# Fitting a nanobody to the helices of a YlbF family regulator

A helical surface that mixes oily side chains with arginines, glutamines and a histidine poses a chemical problem: a binder must cover the greasy patches without stranding the polar groups between them. Here the surface belonged to a YlbF family regulator from Alkalispirochaeta, and the binder was a nanobody.

Target sequence: MTQELQQATEDLARALEQEELVREYQDASREFQENRELLTLRQEYTRLAQALHNKQIDGTLTQEDITGIRSLQSEMQNHPAMKSFLEVREKTVELLSATTHSISQVVGFDFSATAAPPSSCCG

Starting nanobody: QVQLQESGGGLVQAGGSLRLSCAASGSTYSIIYMGWYRQAPGKEREFVAGIKSDGSTKYADSVKGRFTISRDNDTVYLQMNSLKPEDTAVYYCAAWALFPGLGGLMFFYWGQGTQVTVSS

Computed backbone of the complex, before any changes:
């Protein structure tokens, strides 16, 4: 990486760090990760989600299963720490998408898609 | 939040065909599985067909050979041929989505359904 590109990258990072929204994201992310009640809900949800995903793949998912996972998902998503994090995340993604779109317009290709490592999620 | 919108339902005579569509929309997400379920009056919701992000598919035995699931980005389709009266149901689209930055949590979403009625 050239010295000029490295300096410009550091300047961009510094500017992003000063955005109020980025600081809100950092705080909400920490609360999301450290809240003990939410950790318990996430563990319960993760076990159920994995089991029901397997049942969906097997074709054995039932109406009772769907009702159960939707209820627990709603409880988790409405937890104050989760709700706060999801709201701030949505705004932060919008900011970062606008930033990468501006870069893409200048360089002439999809910057974020090209930089992303190829990924196939576990299934 | 991911939102699912089904379309393409309706009334058709036995032996006929319908094509259902389900479009997923929302903020940043990665749809890892999409599928169709159906619920006939007085019965429990049952699996019909599913498609993973890698394109692999699975079908319920009762529809195998008659129904074809396909996917184009975040839209899933269900081609239903040789329809029978027992295929009459509300058809629901469902999806599992990953949201980056949430520790890899999979969220489950489903739509409001579309009515398919097969008359004899």
């Amino acid at each position: 990486m050239t010295q000029e590109l490295q300096q410009a990258t550091e300047d961009l990072a510094r500017a992003l760090e000063q955005e109020e929204l980025v600081r809100e994201y950092q705080d909400a992310s920490r609360e999301f990760q450290e809240n003990r009640e939410l950790l318990t809900l996430r563990q319960e949800y993760t076990r159920l989600a994995q089991a029901l995903h397997n049942k969906q793949i097997d074709g054995t998912l039932t109406q009772e299963d769907i009702t159960g996972i939707r209820s627990l998902q709603s409880e988790m998503q409405n937890h104050p720490a989760m709700k706060s994090f999801l709201e701030v995340r949505e705004k932060t993604v919008e900011l970062l998408s606008a930033t990468t779109h501006s870069i893409s317009q200048v360089v002439g290709f999809d910057f974020s898609a090209t930089a992303a490592p190829p990924s196939s999620c576990c299934g | 939040q991911v939102q699912l919108q089904e379309s393409g339902g309706g009334l058709v005579q036995a032996g006929g065909s319908l094509r259902l569509s389900c479009a997923a929309s929302g903020s940043t997400y990665s749809i890892i599985y999409m599928g169709w379920y159906r619920q006939a009056p007085g019965k429990e919701r049952e699996f019909v067909a599913g498609i993973k992000s890698d394109g692999s598919t699975k079908y319920a035995d009762s529809v195998k050979g008659r129904f074809t699931i396909s996917r184009d980005n975040d839209t899933v389709y269900l081609q239903m041929n040789s329809l029978k009266p027992e295929d009459t149901a509300v058809y629901y689209c469902a999806a599992w989505a990953l949201f980056p930055g949430l520790g890899g949590l999979m969220f489950f979403y489903w739509g409001q359904g579309t009515q398919v009625t097969v008359s004899s």

All structures and outcomes were computed rather than measured, with each mutation's effect inferred from how a model rated the predicted interface. Each step was compared with the working design, the best so far. Numbering is sequential along each chain, with no antibody scheme. Residues belong to the nanobody unless labelled as the target's.

## Step 1: CDR3

Methionine in place of Leu105 and tyrosine in place of Met106 were predicted to leave binding about the same. Met105 added contact with target Arg42, while Tyr106 stopped packing against target Ala49 and His53, perhaps an even trade. Neither was kept.

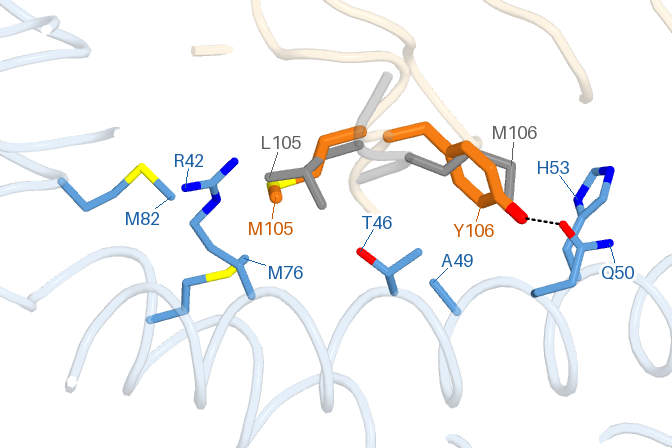
Met105 and Tyr106 near target Arg42, His53 and Met76, with old side chains gray, new ones orange and target residues blue. Here and below, any dashes link polar atoms that lie close in one sampled model; the text counts only contacts that most of the models share.

## Step 2: CDR3

Tyrosine in place of Trp96, with isoleucine in place of Leu105, was predicted to weaken binding. Tyrosine still hydrogen-bonded to target Gln56, but the smaller ring no longer reached target Ala49 and Leu52. Ile105's wider contacts apparently did not compensate.

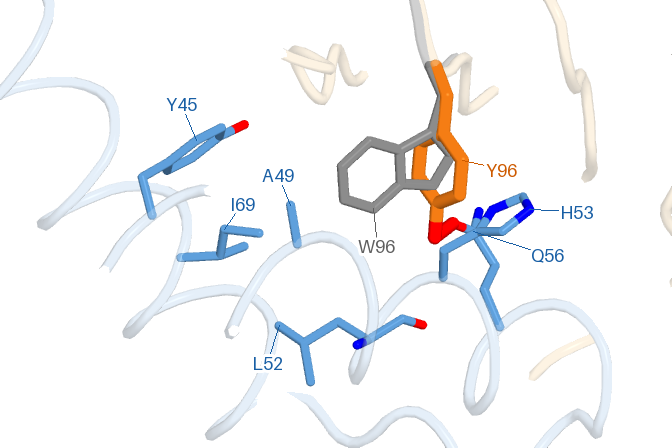
Tyrosine in place of Trp96, near target Ala49, Leu52 and Gln56.

## Step 3: CDR3

This step put tyrosine in place of Phe99, phenylalanine in place of Leu102, glycine in place of Leu105 and alanine in place of Phe108. The predicted effect was strongly negative, and no reliable complex emerged. Phe108 had lain against target Leu61, Ile66 and Ile69, so stripping hydrophobic bulk there and at 105 may have contributed.

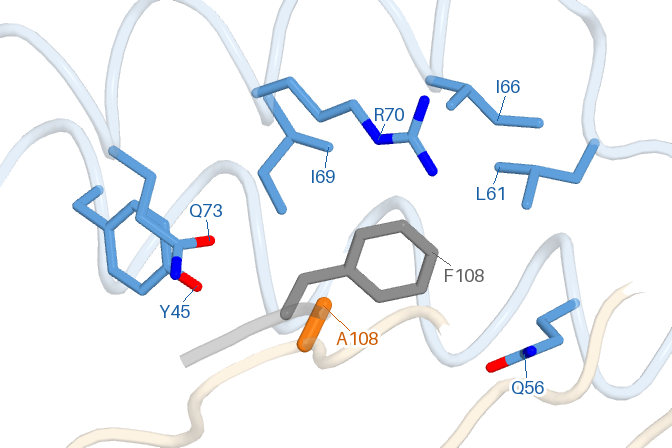
Alanine in place of Phe108, near target Leu61, Ile66 and Ile69.

## Step 4: CDR2 and CDR3

Histidine in place of Lys58, isoleucine in place of Leu98, threonine in place of Pro100 and valine in place of Phe107 were together predicted to be damaging. The backbone hydrogen bond from position 100 to target Arg89 disappeared, and the short valine lost target Tyr45 and Met76. Either loss could have mattered.

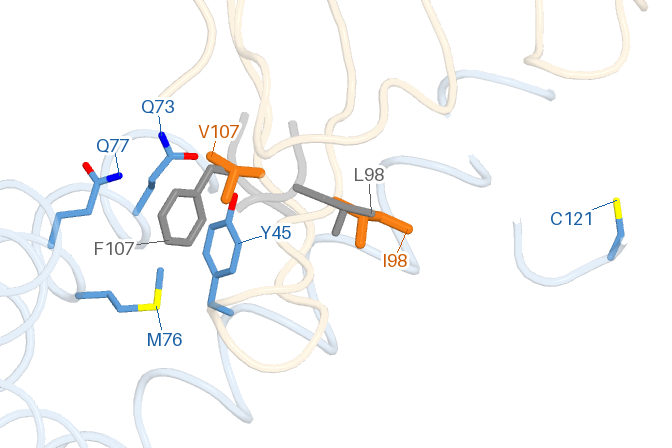
Val107 and Ile98, with target Tyr45, Gln73 and Met76.

## Step 5: CDR1, CDR2 and CDR3

Phenylalanine in place of Tyr29, proline in place of Ile32, arginine in place of Lys52 and isoleucine in place of Leu98 were predicted to be tolerated, without a gain. None of the original residues had touched the target steadily. Arg52 reached target Ile57, but Phe108 lost contacts, and the working design stayed.

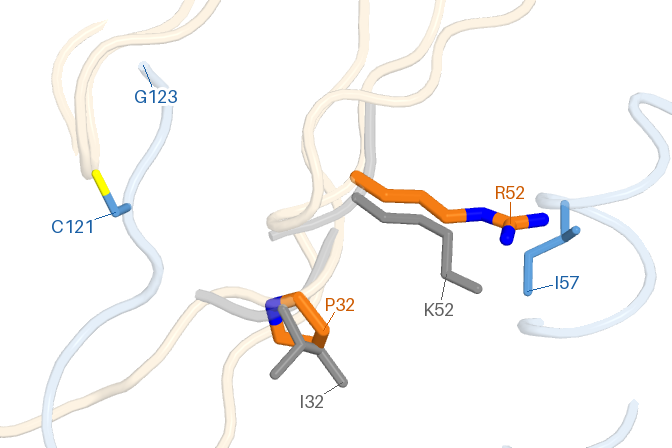
Arg52 and Pro32, with target Ile57, Cys121 and Gly123.

## Step 6: CDR1 and CDR3

With glutamate in place of Gly35 and leucine in place of Gly101, binding was predicted to weaken sharply. The glycines had only grazed target Gln56 and Phe85, respectively. The model could not place the variant confidently, so crowding or altered backbone shape is only a guess.

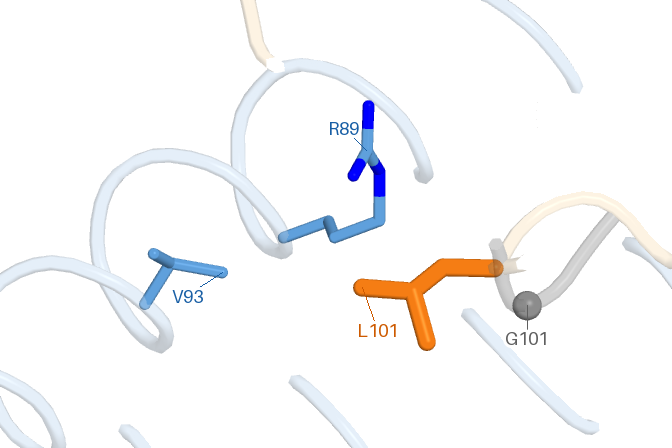
Leucine in place of Gly101, near target Arg89 and Val93.

## Step 7: CDR1

Alanine in place of Ser27 and histidine in place of Tyr33 made little predicted difference and were not adopted. Hydrogen bonds to target Glu90 and the target's Gln56 backbone vanished, while His33 formed one to target His53. Neither original bond seemed essential.

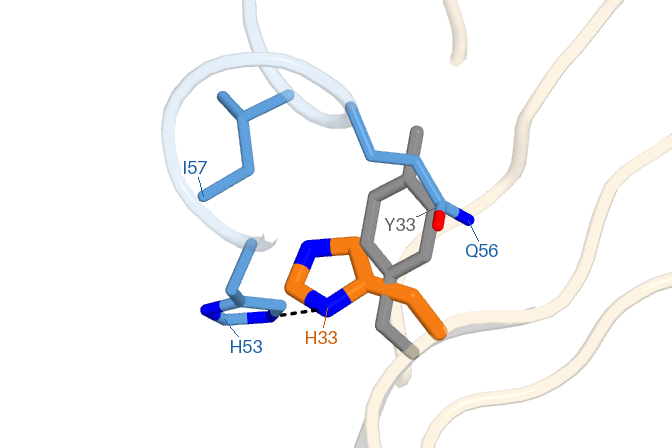
Histidine in place of Tyr33, near target His53, Gln56 and Ile57.

## Step 8: CDR1 and CDR3

Valine in place of Thr28, glutamine in place of Gly35, serine in place of Phe99 and serine in place of Phe107 were predicted to be severely damaging. No convincing binding mode remained. Small polar serines could hardly replace the rings against target Arg89, Tyr45 and Met76, though Gly35 had also changed again.

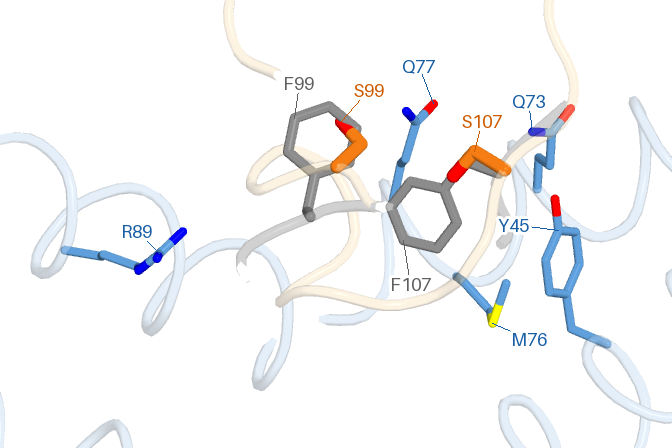
Ser107 and Ser99, with target Tyr45, Met76 and Arg89.

## Step 9: CDR3

For tyrosine in place of Leu105 and phenylalanine in place of Met106, the predicted effect was negative. Tyr105 hydrogen-bonded to target Arg42 but left target Met76. Like the earlier tyrosine, Phe106 gave up target Ala49 and His53, this time apparently without enough in return.

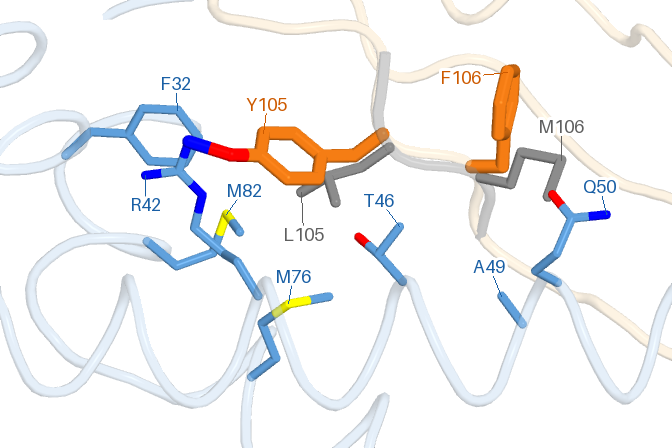
Phe106 and Tyr105, near target Arg42, Ala49 and Met76.

## Step 10: CDR3

Leucine in place of Phe99 and methionine in place of Leu102 were predicted to strengthen binding. Met102 kept target Phe32, Phe85, Leu86 and Arg89 and added Met82, suggesting that a longer, flexible chain suited this largely oily patch. Leu99 made only light contact, and Thr28's backbone gained a hydrogen bond to target Arg89. The pair entered the working design.

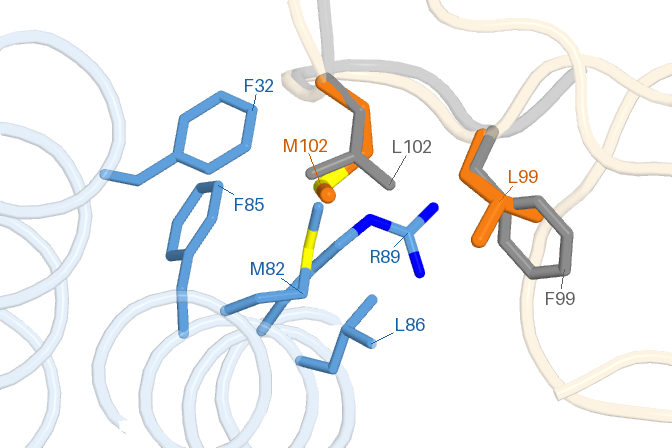
Met102 and Leu99, near target Phe32, Met82, Phe85 and Arg89.

## Step 11: CDR1, CDR2 and CDR3

Proline in place of Thr28, glutamine in place of Lys58, alanine in place of Gly101 and alanine in place of Met106 had a large negative predicted effect. Positions 28 and 100 both lost their backbone bonds to target Arg89, and Met102 slipped off target Phe32 and Phe85. Ala106 also forfeited its packing, so the damage may have been spread out.

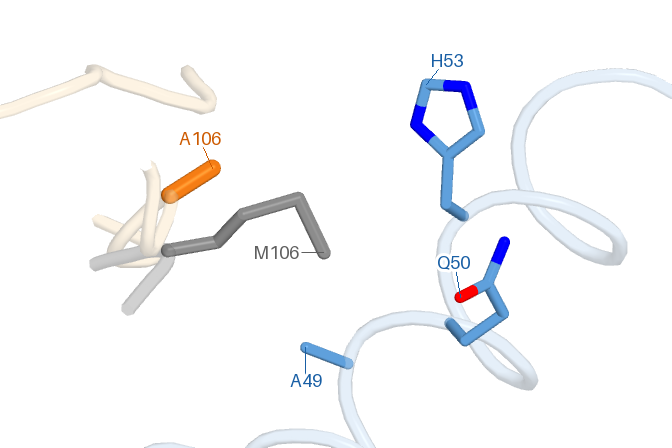
Alanine in place of Met106, near target Ala49, Gln50 and His53.

## Step 12: CDR3

Next came phenylalanine in place of Leu99, histidine in place of Pro100, arginine in place of Leu105 and tyrosine in place of Phe108. These were predicted to weaken binding greatly, leaving no trustworthy pose. Among the possible causes, Arg105 put a charge where leucine had met target Met76, near the like-charged target Arg42.

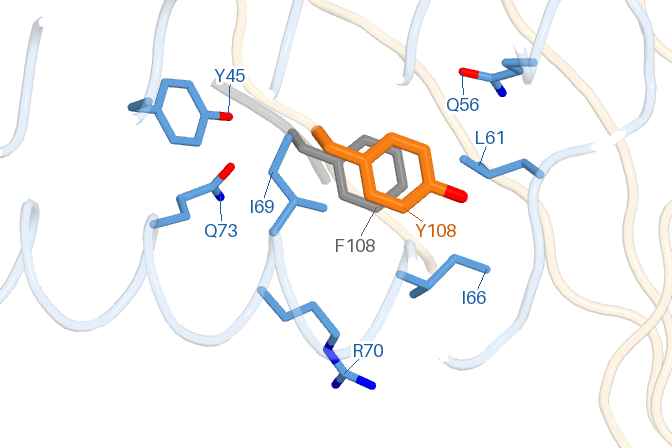
Tyrosine in place of Phe108, near target Tyr45, Ile69 and Gln73.

## Step 13: CDR2 and CDR3

The predicted effect of asparagine in place of Ser53 and leucine in place of Met106 was neutral. Position 53 made no steady contact either way, and Leu106 preserved both the backbone bond to target Tyr45 and packing on target His53. The working design was unchanged.

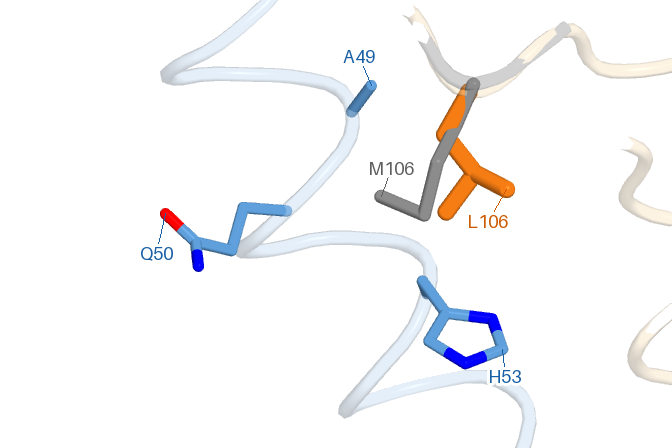
Leucine in place of Met106, near target Ala49, Gln50 and His53.

## Step 14: CDR1 and CDR3

Glycine in place of Ser27, glutamine in place of Thr28, leucine in place of Tyr33 and tryptophan in place of Gly101 were predicted to weaken binding. Leu33 retained tyrosine's partners, and Trp101 covered target Phe85, Leu86 and Arg89. Yet the backbones at 28 and 100 lost their bonds to that arginine, possibly displaced by the bulky ring.

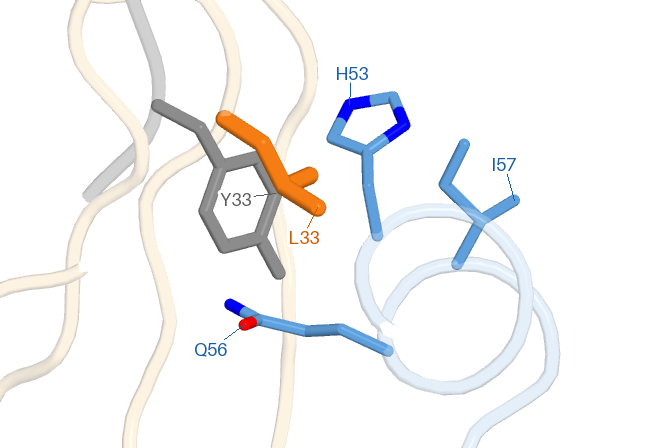
Leucine in place of Tyr33, near target His53, Gln56 and Ile57.

## Step 15: CDR3

Isoleucine in place of Leu99, phenylalanine in place of Leu105, tyrosine in place of Phe107 and leucine in place of Phe108 were predicted to be highly damaging. Leu108 lost target Ile69 and Met102 lost target Arg89, but Phe105 and Tyr107 gained contacts. The contacts do not explain so large a drop.

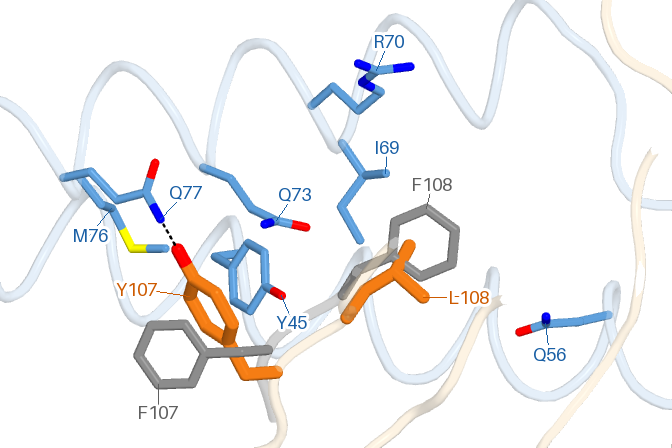
Leu108 and Tyr107, near target Tyr45, Ile69, Gln73 and Gln77.

## Step 16: CDR1 and CDR2

Glycine in place of Tyr33 and glutamate in place of Lys52 were predicted to be advantageous. Lysine had merely brushed target Ile57, whereas glutamate packed against it and hydrogen-bonded to target His53. Removing the tyrosine ring may have made room for this. Met34's backbone and framework Tyr37 also gained hydrogen bonds to target Gln56. Both mutations were carried forward.

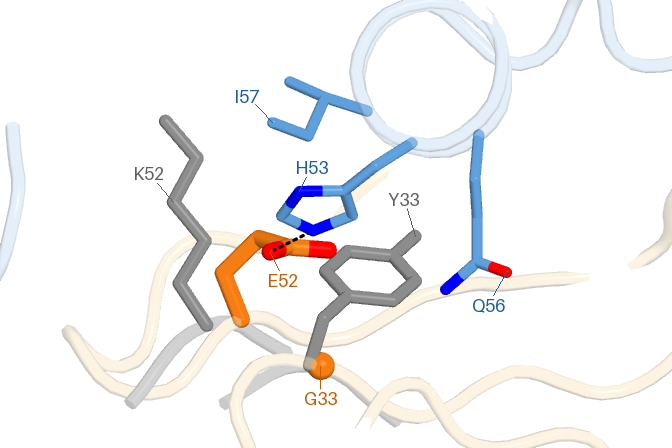
Gly33 and Glu52, near target His53, Gln56 and Ile57.

## Step 17: CDR1 and CDR3

With glycine in place of Thr28, threonine in place of Ser30, leucine in place of Met106 and leucine in place of Phe108, the predicted effect was positive. Backbone bonds from 28, 106 and 108 to target Arg89, Tyr45 and Gln73, respectively, survived, although 108 lost target Tyr45 and Ile69. Ile32 gained contact with target His53, and framework Arg45 with target Ile66. The fit may have shifted favorably, but no single mutation can be credited. This became the working design.

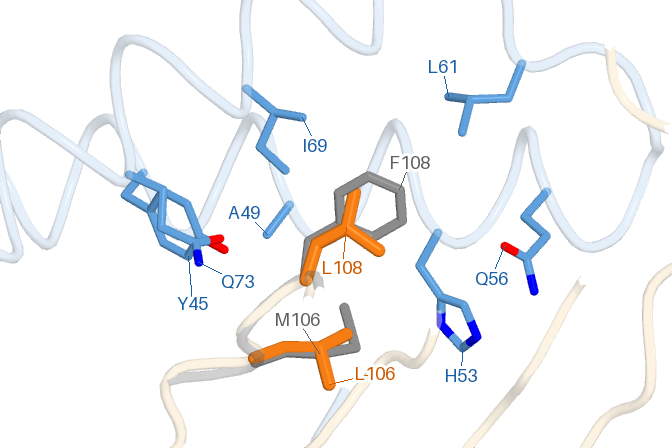
Leu108 and Leu106, near target Tyr45, His53 and Gln73.

## Step 18: CDR2 and CDR3

Lysine in place of Glu52, isoleucine in place of Leu99, aspartate in place of Pro100 and isoleucine in place of Phe107 were predicted to weaken binding substantially. Lys52 lost the hydrogen bond to target His53, and Ile107 lost target Met76 and Gln77. Asp100 kept its backbone bond to target Arg89, which left the other losses as likelier causes.

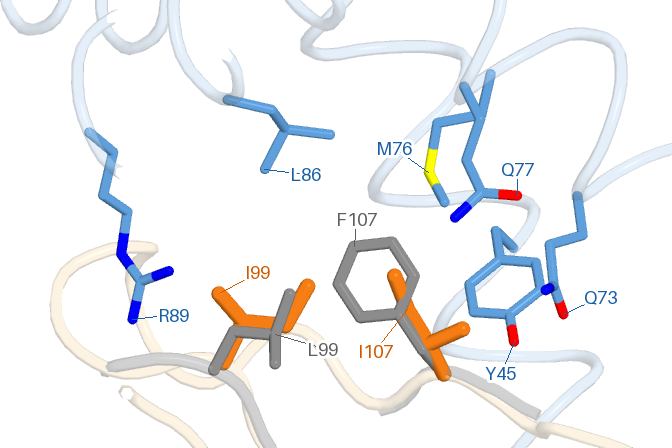
Ile107 and Ile99, near target Met76, Gln77 and Arg89.

## What this target wants

The best design came from step 17, combining its mutations with those of steps 10 and 16. Its interface was confidently modelled, and it was predicted to bind far better than the starting nanobody.

Final nanobody: QVQLQESGGGLVQAGGSLRLSCAASGSGYTIIGMGWYRQAPGKEREFVAGIESDGSTKYADSVKGRFTISRDNDTVYLQMNSLKPEDTAVYYCAAWALLPGMGGLLFLYWGQGTQVTVSS

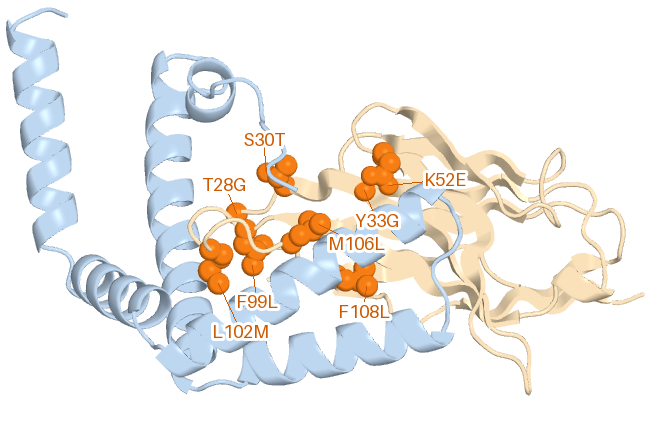
The final complex, with the target pale blue, the nanobody pale orange and side chains that differ from the start as orange spheres.

The predictions favor a hydrophobic CDR3: tryptophan at 96 against target Ala49, Leu52 and His53, methionine at 102 in the patch around target Phe85, leucine at 105 and phenylalanine at 107 over target Met76, and leucine or methionine at 106. Position 108 could hold phenylalanine or leucine, depending on context.

On the polar side, they favor glutamate at 52, paired with glycine at 33, to engage target His53. They also favor hydrogen bonds to target Gln56, and backbone bonds from 28 and 100 to target Arg89, from 106 to target Tyr45 and from 108 to target Gln73.

They argue against shrinking Trp96 or replacing Gly35, Pro100, Gly101 or Phe107, though each was changed only alongside other mutations. Extra contact from a bulky ring was no guarantee of stronger predicted binding, especially when existing backbone bonds were lost.